Side-chain substitutions in an antibody Fv directed at a RelE/ParE toxin

The target was a type II toxin-antitoxin system RelE/ParE family toxin from Rhizobium rosettiformans.

Target sequence: MTRPLIIHPDAAGELNDLYDYIAEHSGPDRAWGYVSAIKSFLVDLCAYPERGSLRSSAVDGLRIIGFRRRLSIAFVARDGDVLVLGFFYAGRSIDAALLAQRVNLTEGR

Starting Fv, numbered sequentially along each chain: VH: EVQLQESGPSLVKPSQTLSLTCSVTGDTSDTDNFNWIRKFPGNKLEYMGYIGMPGLTKYNPSLESRISITRDTSKNQYYLQLNSVTTEDTATYFCARDTLDTAFDYWGQGTTLTVSS VL: QAVVTQESALTTSPGETVTLTCRSSTGISISDHEVNWVQEKPDHLFTGLIGGTTNRLPGVPARFSGSLIGDKAALTITGAQTEDEAIYFCALTVDSLDVFGGGTKLTVL

All structures and changes in binding were predicted by computation, not measured.

The first design put glutamate in place of light Ser31, which only grazed target Arg51. Affinity was expected to stay about the same, and the starting Fv remained the template. Glutamate came no nearer to a real contact, so its charge probably found no use.

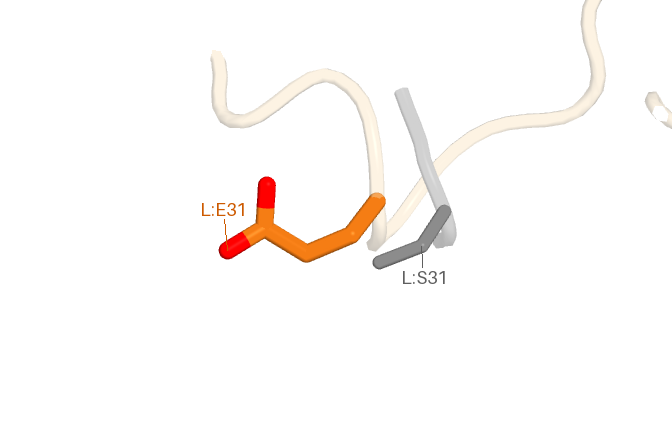
Glutamate in place of light Ser31, with the old side chain gray and the new one orange; target residues, blue in the close-ups, are too distant to appear here. Each close-up shows one of several predicted models, with close polar atoms joined by dashes; the description keeps to bonds found in a majority of the models.

The second design combined alanine in place of heavy Ser29, aspartate in place of heavy Asn33, threonine in place of heavy Leu100 and glutamate in place of light Asp98. On the target, Ser29 had hydrogen-bonded to Ser26, Asn33 had skimmed Arg70, Leu100 had rested against Ile22, Arg30 and Tyr34, and Asp98 had paired with Arg69. The set was expected to reduce affinity and was dropped. Asp33 gained a salt bridge to target Arg70 and Glu98 kept the one to Arg69, but Ala29 lost its hydrogen bond and Thr100 reached only Tyr34. Contacts with target Ala90 and Gly91 also lapsed. The losses may have outweighed the gain, though no single substitution could be blamed.

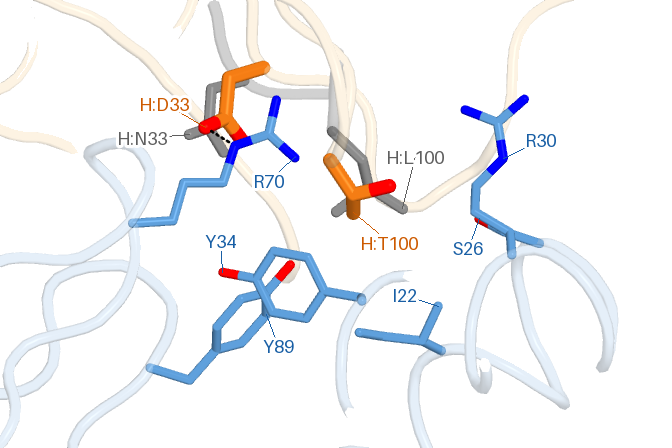
Heavy Thr100 and Asp33 in place of leucine and asparagine, with target Ile22, Arg30, Tyr34 and Arg70.

Next came arginine in place of heavy Thr31, a hydrogen-bond partner of target Ser26. A large reduction in affinity was expected. Arginine lay against target Tyr21 and Tyr89, the Fv shifted, and heavy Ser29 and Asp30 lost their hold on Ser26 and His25. The long side chain probably could not fit beside this target helix without displacing its loop.

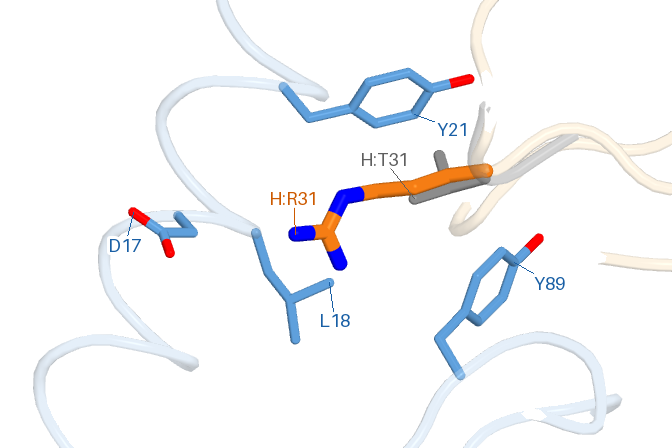
Arginine in place of heavy Thr31 near target Tyr21 and Tyr89, with the old binder overlaid on the new pose.

Glutamine in place of light Thr93 altered a residue lying against target Arg69. This was expected to reduce affinity. Glutamine kept the contact and heavy Tyr47 gained a hydrogen bond to Arg69, but heavy Asp30 lost its bond to target His25 and heavy Lys58 left Gly91. Extra length here may have unsettled distant parts of the interface.

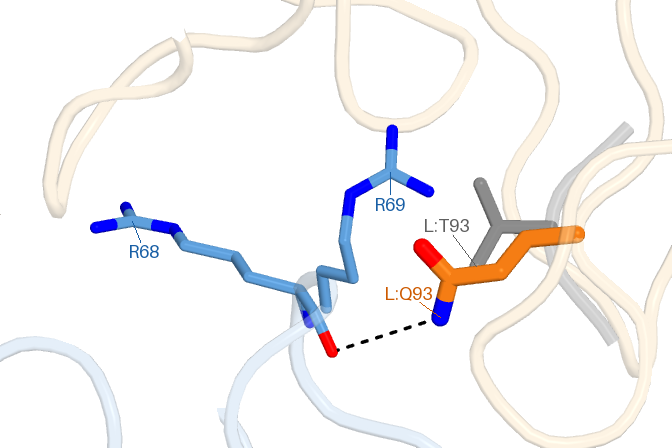
Glutamine in place of light Thr93, with target Arg68 and Arg69.

Another design put aspartate in place of heavy Thr31, the partner of target Ser26. Lower affinity was expected, and the template was retained. Aspartate preserved that hydrogen bond, but neighboring heavy Asp30 lost its own to target His25. Taken with the arginine result, this suggested that a small, uncharged residue suited the position.

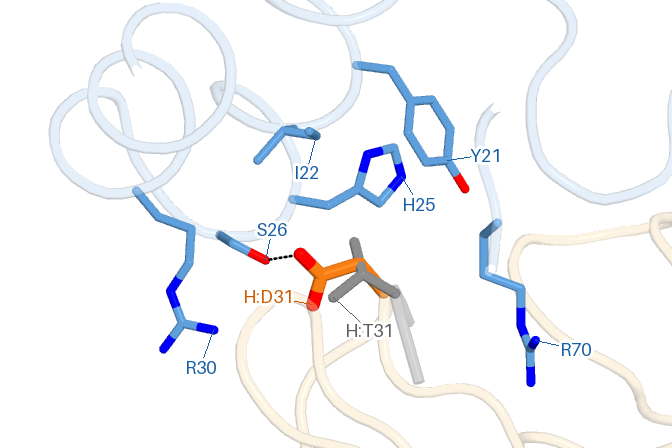
Aspartate in place of heavy Thr31, with target Tyr21, Ile22, His25 and Ser26.

Leucine was then tried in place of light Ser96, which hydrogen-bonded to the backbone of target Arg69. Little change in affinity was expected, so serine stayed. Leucine nestled against target Arg69, Arg70 and Leu71, while polar contacts elsewhere rearranged. The added packing seemingly just offset the lost bond.

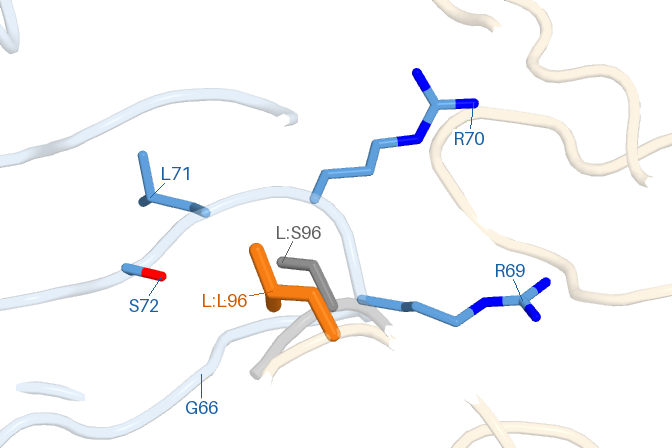
Leucine in place of light Ser96, with target Arg69, Arg70, Leu71 and Ser72.

The following design had leucine in place of heavy Asp30, alanine in place of heavy Pro54, glycine in place of heavy Ala103 and alanine in place of light Ser31. Asp30 had touched and hydrogen-bonded to target His25, and Ala103 had leaned on Arg69. Pro54 and Ser31 had merely brushed target Tyr21 and Arg51, respectively. Together the substitutions were expected to enhance affinity, and this design became the template. Leu30 lay against target His25, Ala54 lay against Tyr21, and both made backbone hydrogen bonds to Tyr21. Heavy Met53 now reached target Leu18, whereas Gly103 and Ala31 made little contact. A closer fit to the helix was a plausible cause, but credit belonged to the group.

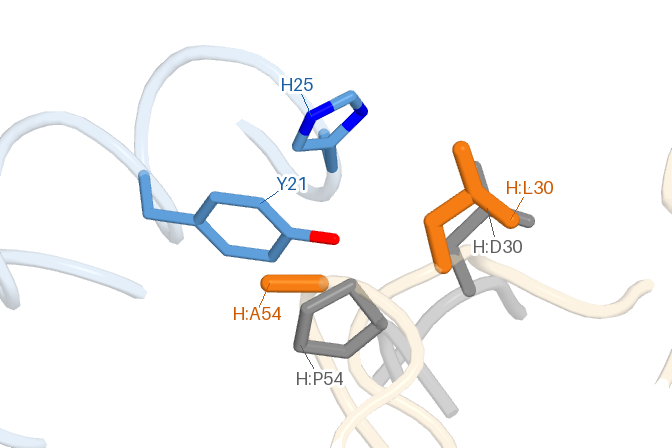
Heavy Leu30 and Ala54 in place of aspartate and proline, with target Tyr21 and His25.

Into this template went leucine in place of both heavy Thr31 and heavy Asp98, proline in place of light Thr93 and tyrosine in place of light Leu97. Thr31 had contacted target Tyr21, Ile22 and Ser26, and Asp98 had formed salt bridges with Arg69 and Arg70. Thr93 had adjoined target Arg69, and Leu97 had scarcely met Arg70. The combination was expected to reduce affinity sharply and was discarded. No reliable complex was predicted. Removing the charge that met the arginines was one possible cause among several.

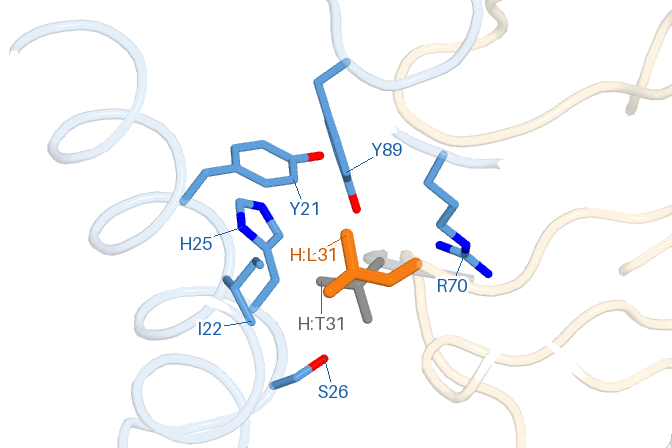
Leucine in place of heavy Thr31, with target Tyr21, Ile22, His25 and Ser26.

Isoleucine in place of light Glu34 changed a residue that touched target Arg68 and hydrogen-bonded to its backbone. Here the expected reduction in affinity was large. Isoleucine still touched Arg68 but could not make the bond, and heavy Met53, Ala54 and Leu56 lost packing on target Leu18, Tyr21 and Ala90. An acidic hydrogen-bond acceptor probably helped seat the Fv on this basic loop.

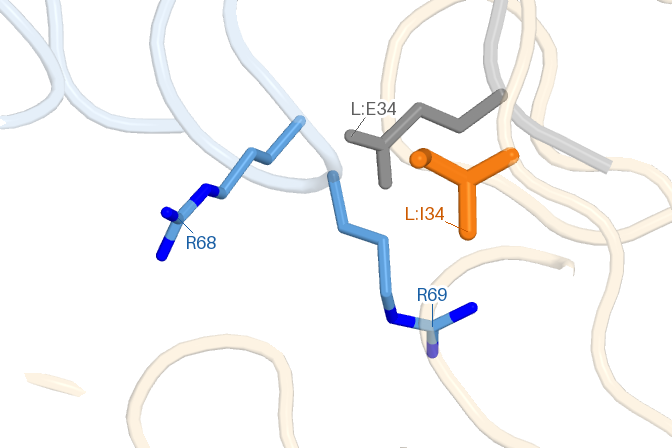
Isoleucine in place of light Glu34, with target Arg68 and Arg69.

Alanine was placed at heavy Leu30, which covered target His25 and bonded through its backbone to Tyr21. The substitution was expected to reduce affinity, so leucine was kept. Alanine still met His25, but the bond to Tyr21 disappeared. A methyl group may have covered too little of the histidine ring.

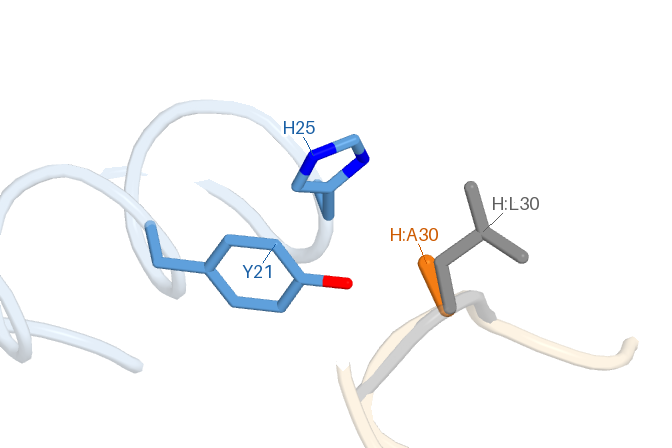
Alanine in place of heavy Leu30, with target Tyr21 and His25.

The next design carried asparagine in place of heavy Lys58, which rested on target Gly91. It was expected to enhance affinity and was adopted as the template. Asparagine hydrogen-bonded to the backbone of target Ala90 and lay against Ala90 and Arg92, while heavy Asn33 and Leu56 engaged target Tyr89. A short, neutral amide likely matched the exposed backbone better than a positive charge near Arg92.

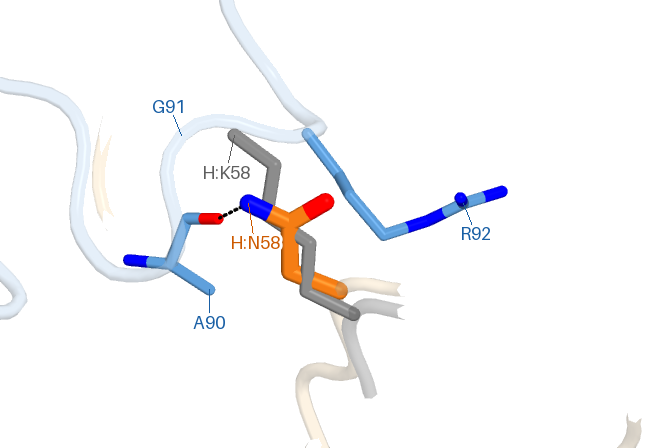
Asparagine in place of heavy Lys58, with target Ala90, Gly91 and Arg92.

Phenylalanine in place of heavy Asp98 altered the salt-bridge partner of target Arg69 and Arg70. Affinity was expected to fall steeply, and aspartate was retained. The model could not place the Fv with confidence. A bulky, uncharged ring presumably left the arginines uncompensated, consistent with the earlier combination that had leucine here.

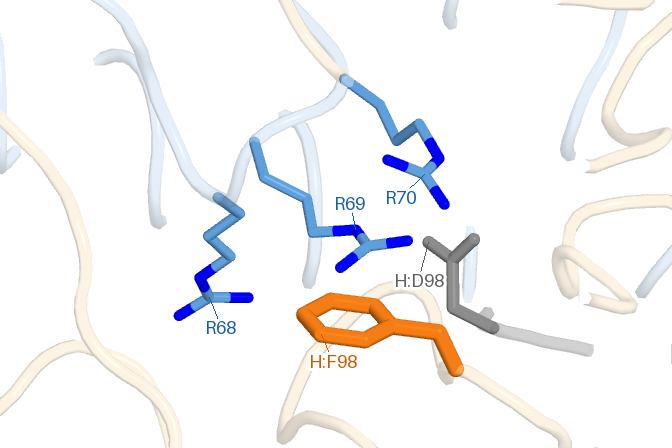
Phenylalanine in place of heavy Asp98, with target Arg68, Arg69 and Arg70.

Glutamine was tested in place of heavy Leu30, the residue contacting target His25 and Tyr21. No appreciable change in affinity was expected, and leucine stayed. Like alanine, glutamine kept the His25 contact and lost the backbone bond to Tyr21. That bond therefore seemed less important than a side chain long enough to cover the histidine.

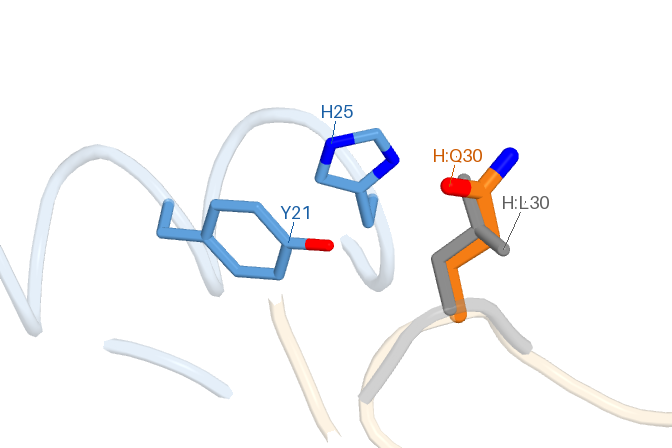
Glutamine in place of heavy Leu30, with target Tyr21 and His25.

Arginine was then introduced in place of light Ser96, which by now touched and hydrogen-bonded to target Arg70 and Ala90. This was expected to enhance affinity, and the design became the template. Arginine extended its packing to target Leu71, Ser72, Phe88 and Ile94, and hydrogen-bonded to Ser72 and the backbones of Phe88, Ala90 and Arg92. Heavy Thr57 also gained a backbone bond to target Gly91. Despite the many positive charges nearby, arginine probably suited the site because it added hydrogen-bond donors to the kind of packing leucine had offered.

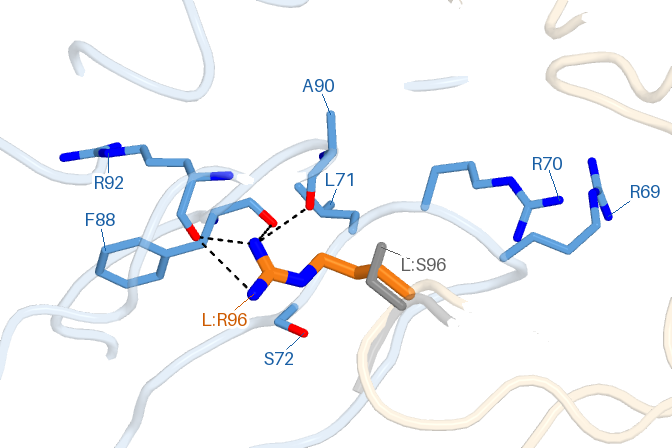
Arginine in place of light Ser96, with target Arg70, Leu71, Ser72, Phe88, Ala90 and Arg92.

Aspartate in place of heavy Thr99 changed a residue whose backbone bonded to target Arg69. Expected affinity was essentially unchanged, and threonine was kept. Aspartate formed a salt bridge with target Arg30, but the backbone bonds from heavy positions 99 and 102 to Arg69 vanished. With other contacts rearranging too, gains and losses apparently balanced.

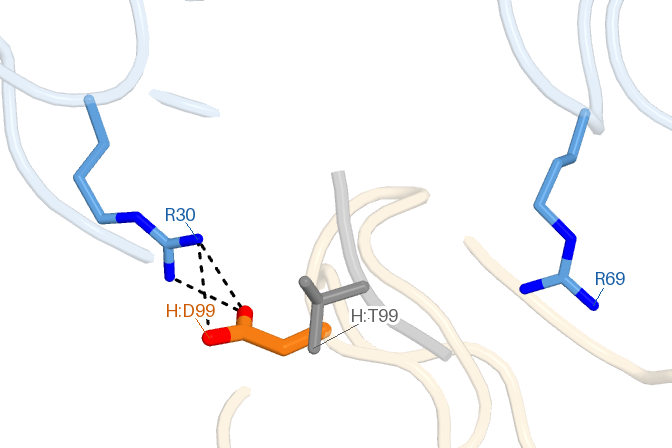
Aspartate in place of heavy Thr99, with target Arg30 and Arg69.

A further design put isoleucine in place of light Arg96, whose contacts spanned target Arg70 to Ser72, Phe88, Ala90, Arg92 and Ile94. It was expected to reduce affinity greatly and was not kept. No dependable binding geometry emerged. Isoleucine lacked arginine's reach and donors, but leucine had been tolerated in an earlier template, so branching close to the backbone or the changed surroundings may also have mattered.

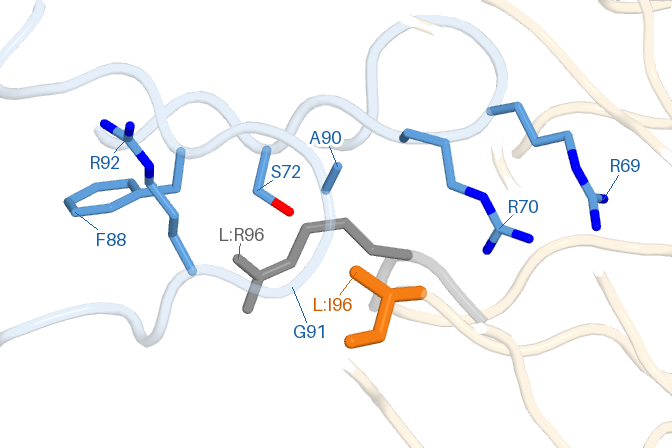
Isoleucine in place of light Arg96, with target Arg70, Ser72, Phe88, Ala90 and Arg92.

The best design overall carried heavy Leu30, Ala54, Asn58 and Gly103 with light Ala31 and Arg96. Its interface was predicted with confidence, and its expected affinity was far above that of the starting Fv.

Final sequence: VH: EVQLQESGPSLVKPSQTLSLTCSVTGDTSLTDNFNWIRKFPGNKLEYMGYIGMAGLTNYNPSLESRISITRDTSKNQYYLQLNSVTTEDTATYFCARDTLDTGFDYWGQGTTLTVSS VL: QAVVTQESALTTSPGETVTLTCRSSTGISIADHEVNWVQEKPDHLFTGLIGGTTNRLPGVPARFSGSLIGDKAALTITGAQTEDEAIYFCALTVDRLDVFGGGTKLTVL

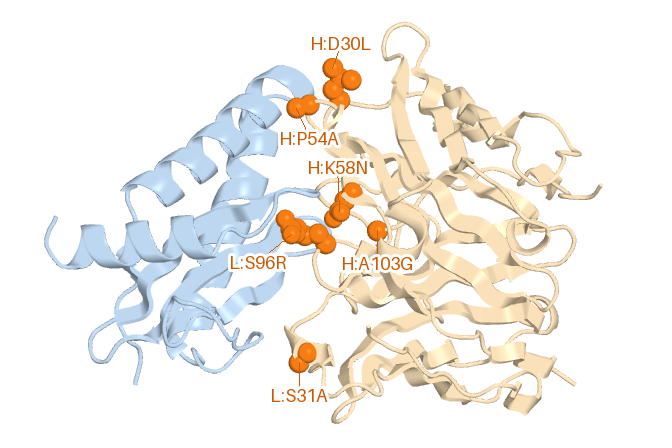
The final complex, with the target pale blue, the Fv pale orange and the substituted side chains as orange spheres.

The predictions favored acidic residues facing the target's Arg68 to Arg70 loop, above all heavy Asp98 and light Glu34. Light Asp98 and heavy Asp101 also paired with this loop, and light Asp32 and Asp95 with target Arg51 and Arg55. Along the target's Leu18 to Ser26 stretch, the predictions favored small, neutral threonine at heavy 31 and leucine or glutamine at heavy 30, with heavy Met53, Ala54 and Leu100 supplying nonpolar packing. Around target Phe88 to Arg92 they favored backbone hydrogen bonds, from a short amide at heavy 58 and a long arginine at light 96. Extra acids at light 31 or heavy 99 brought no predicted benefit. The changes to avoid, on these predictions, were hydrophobic replacements for the key acids, charge at heavy 31, alanine at heavy 30, glutamine at light 93 and isoleucine at light 96.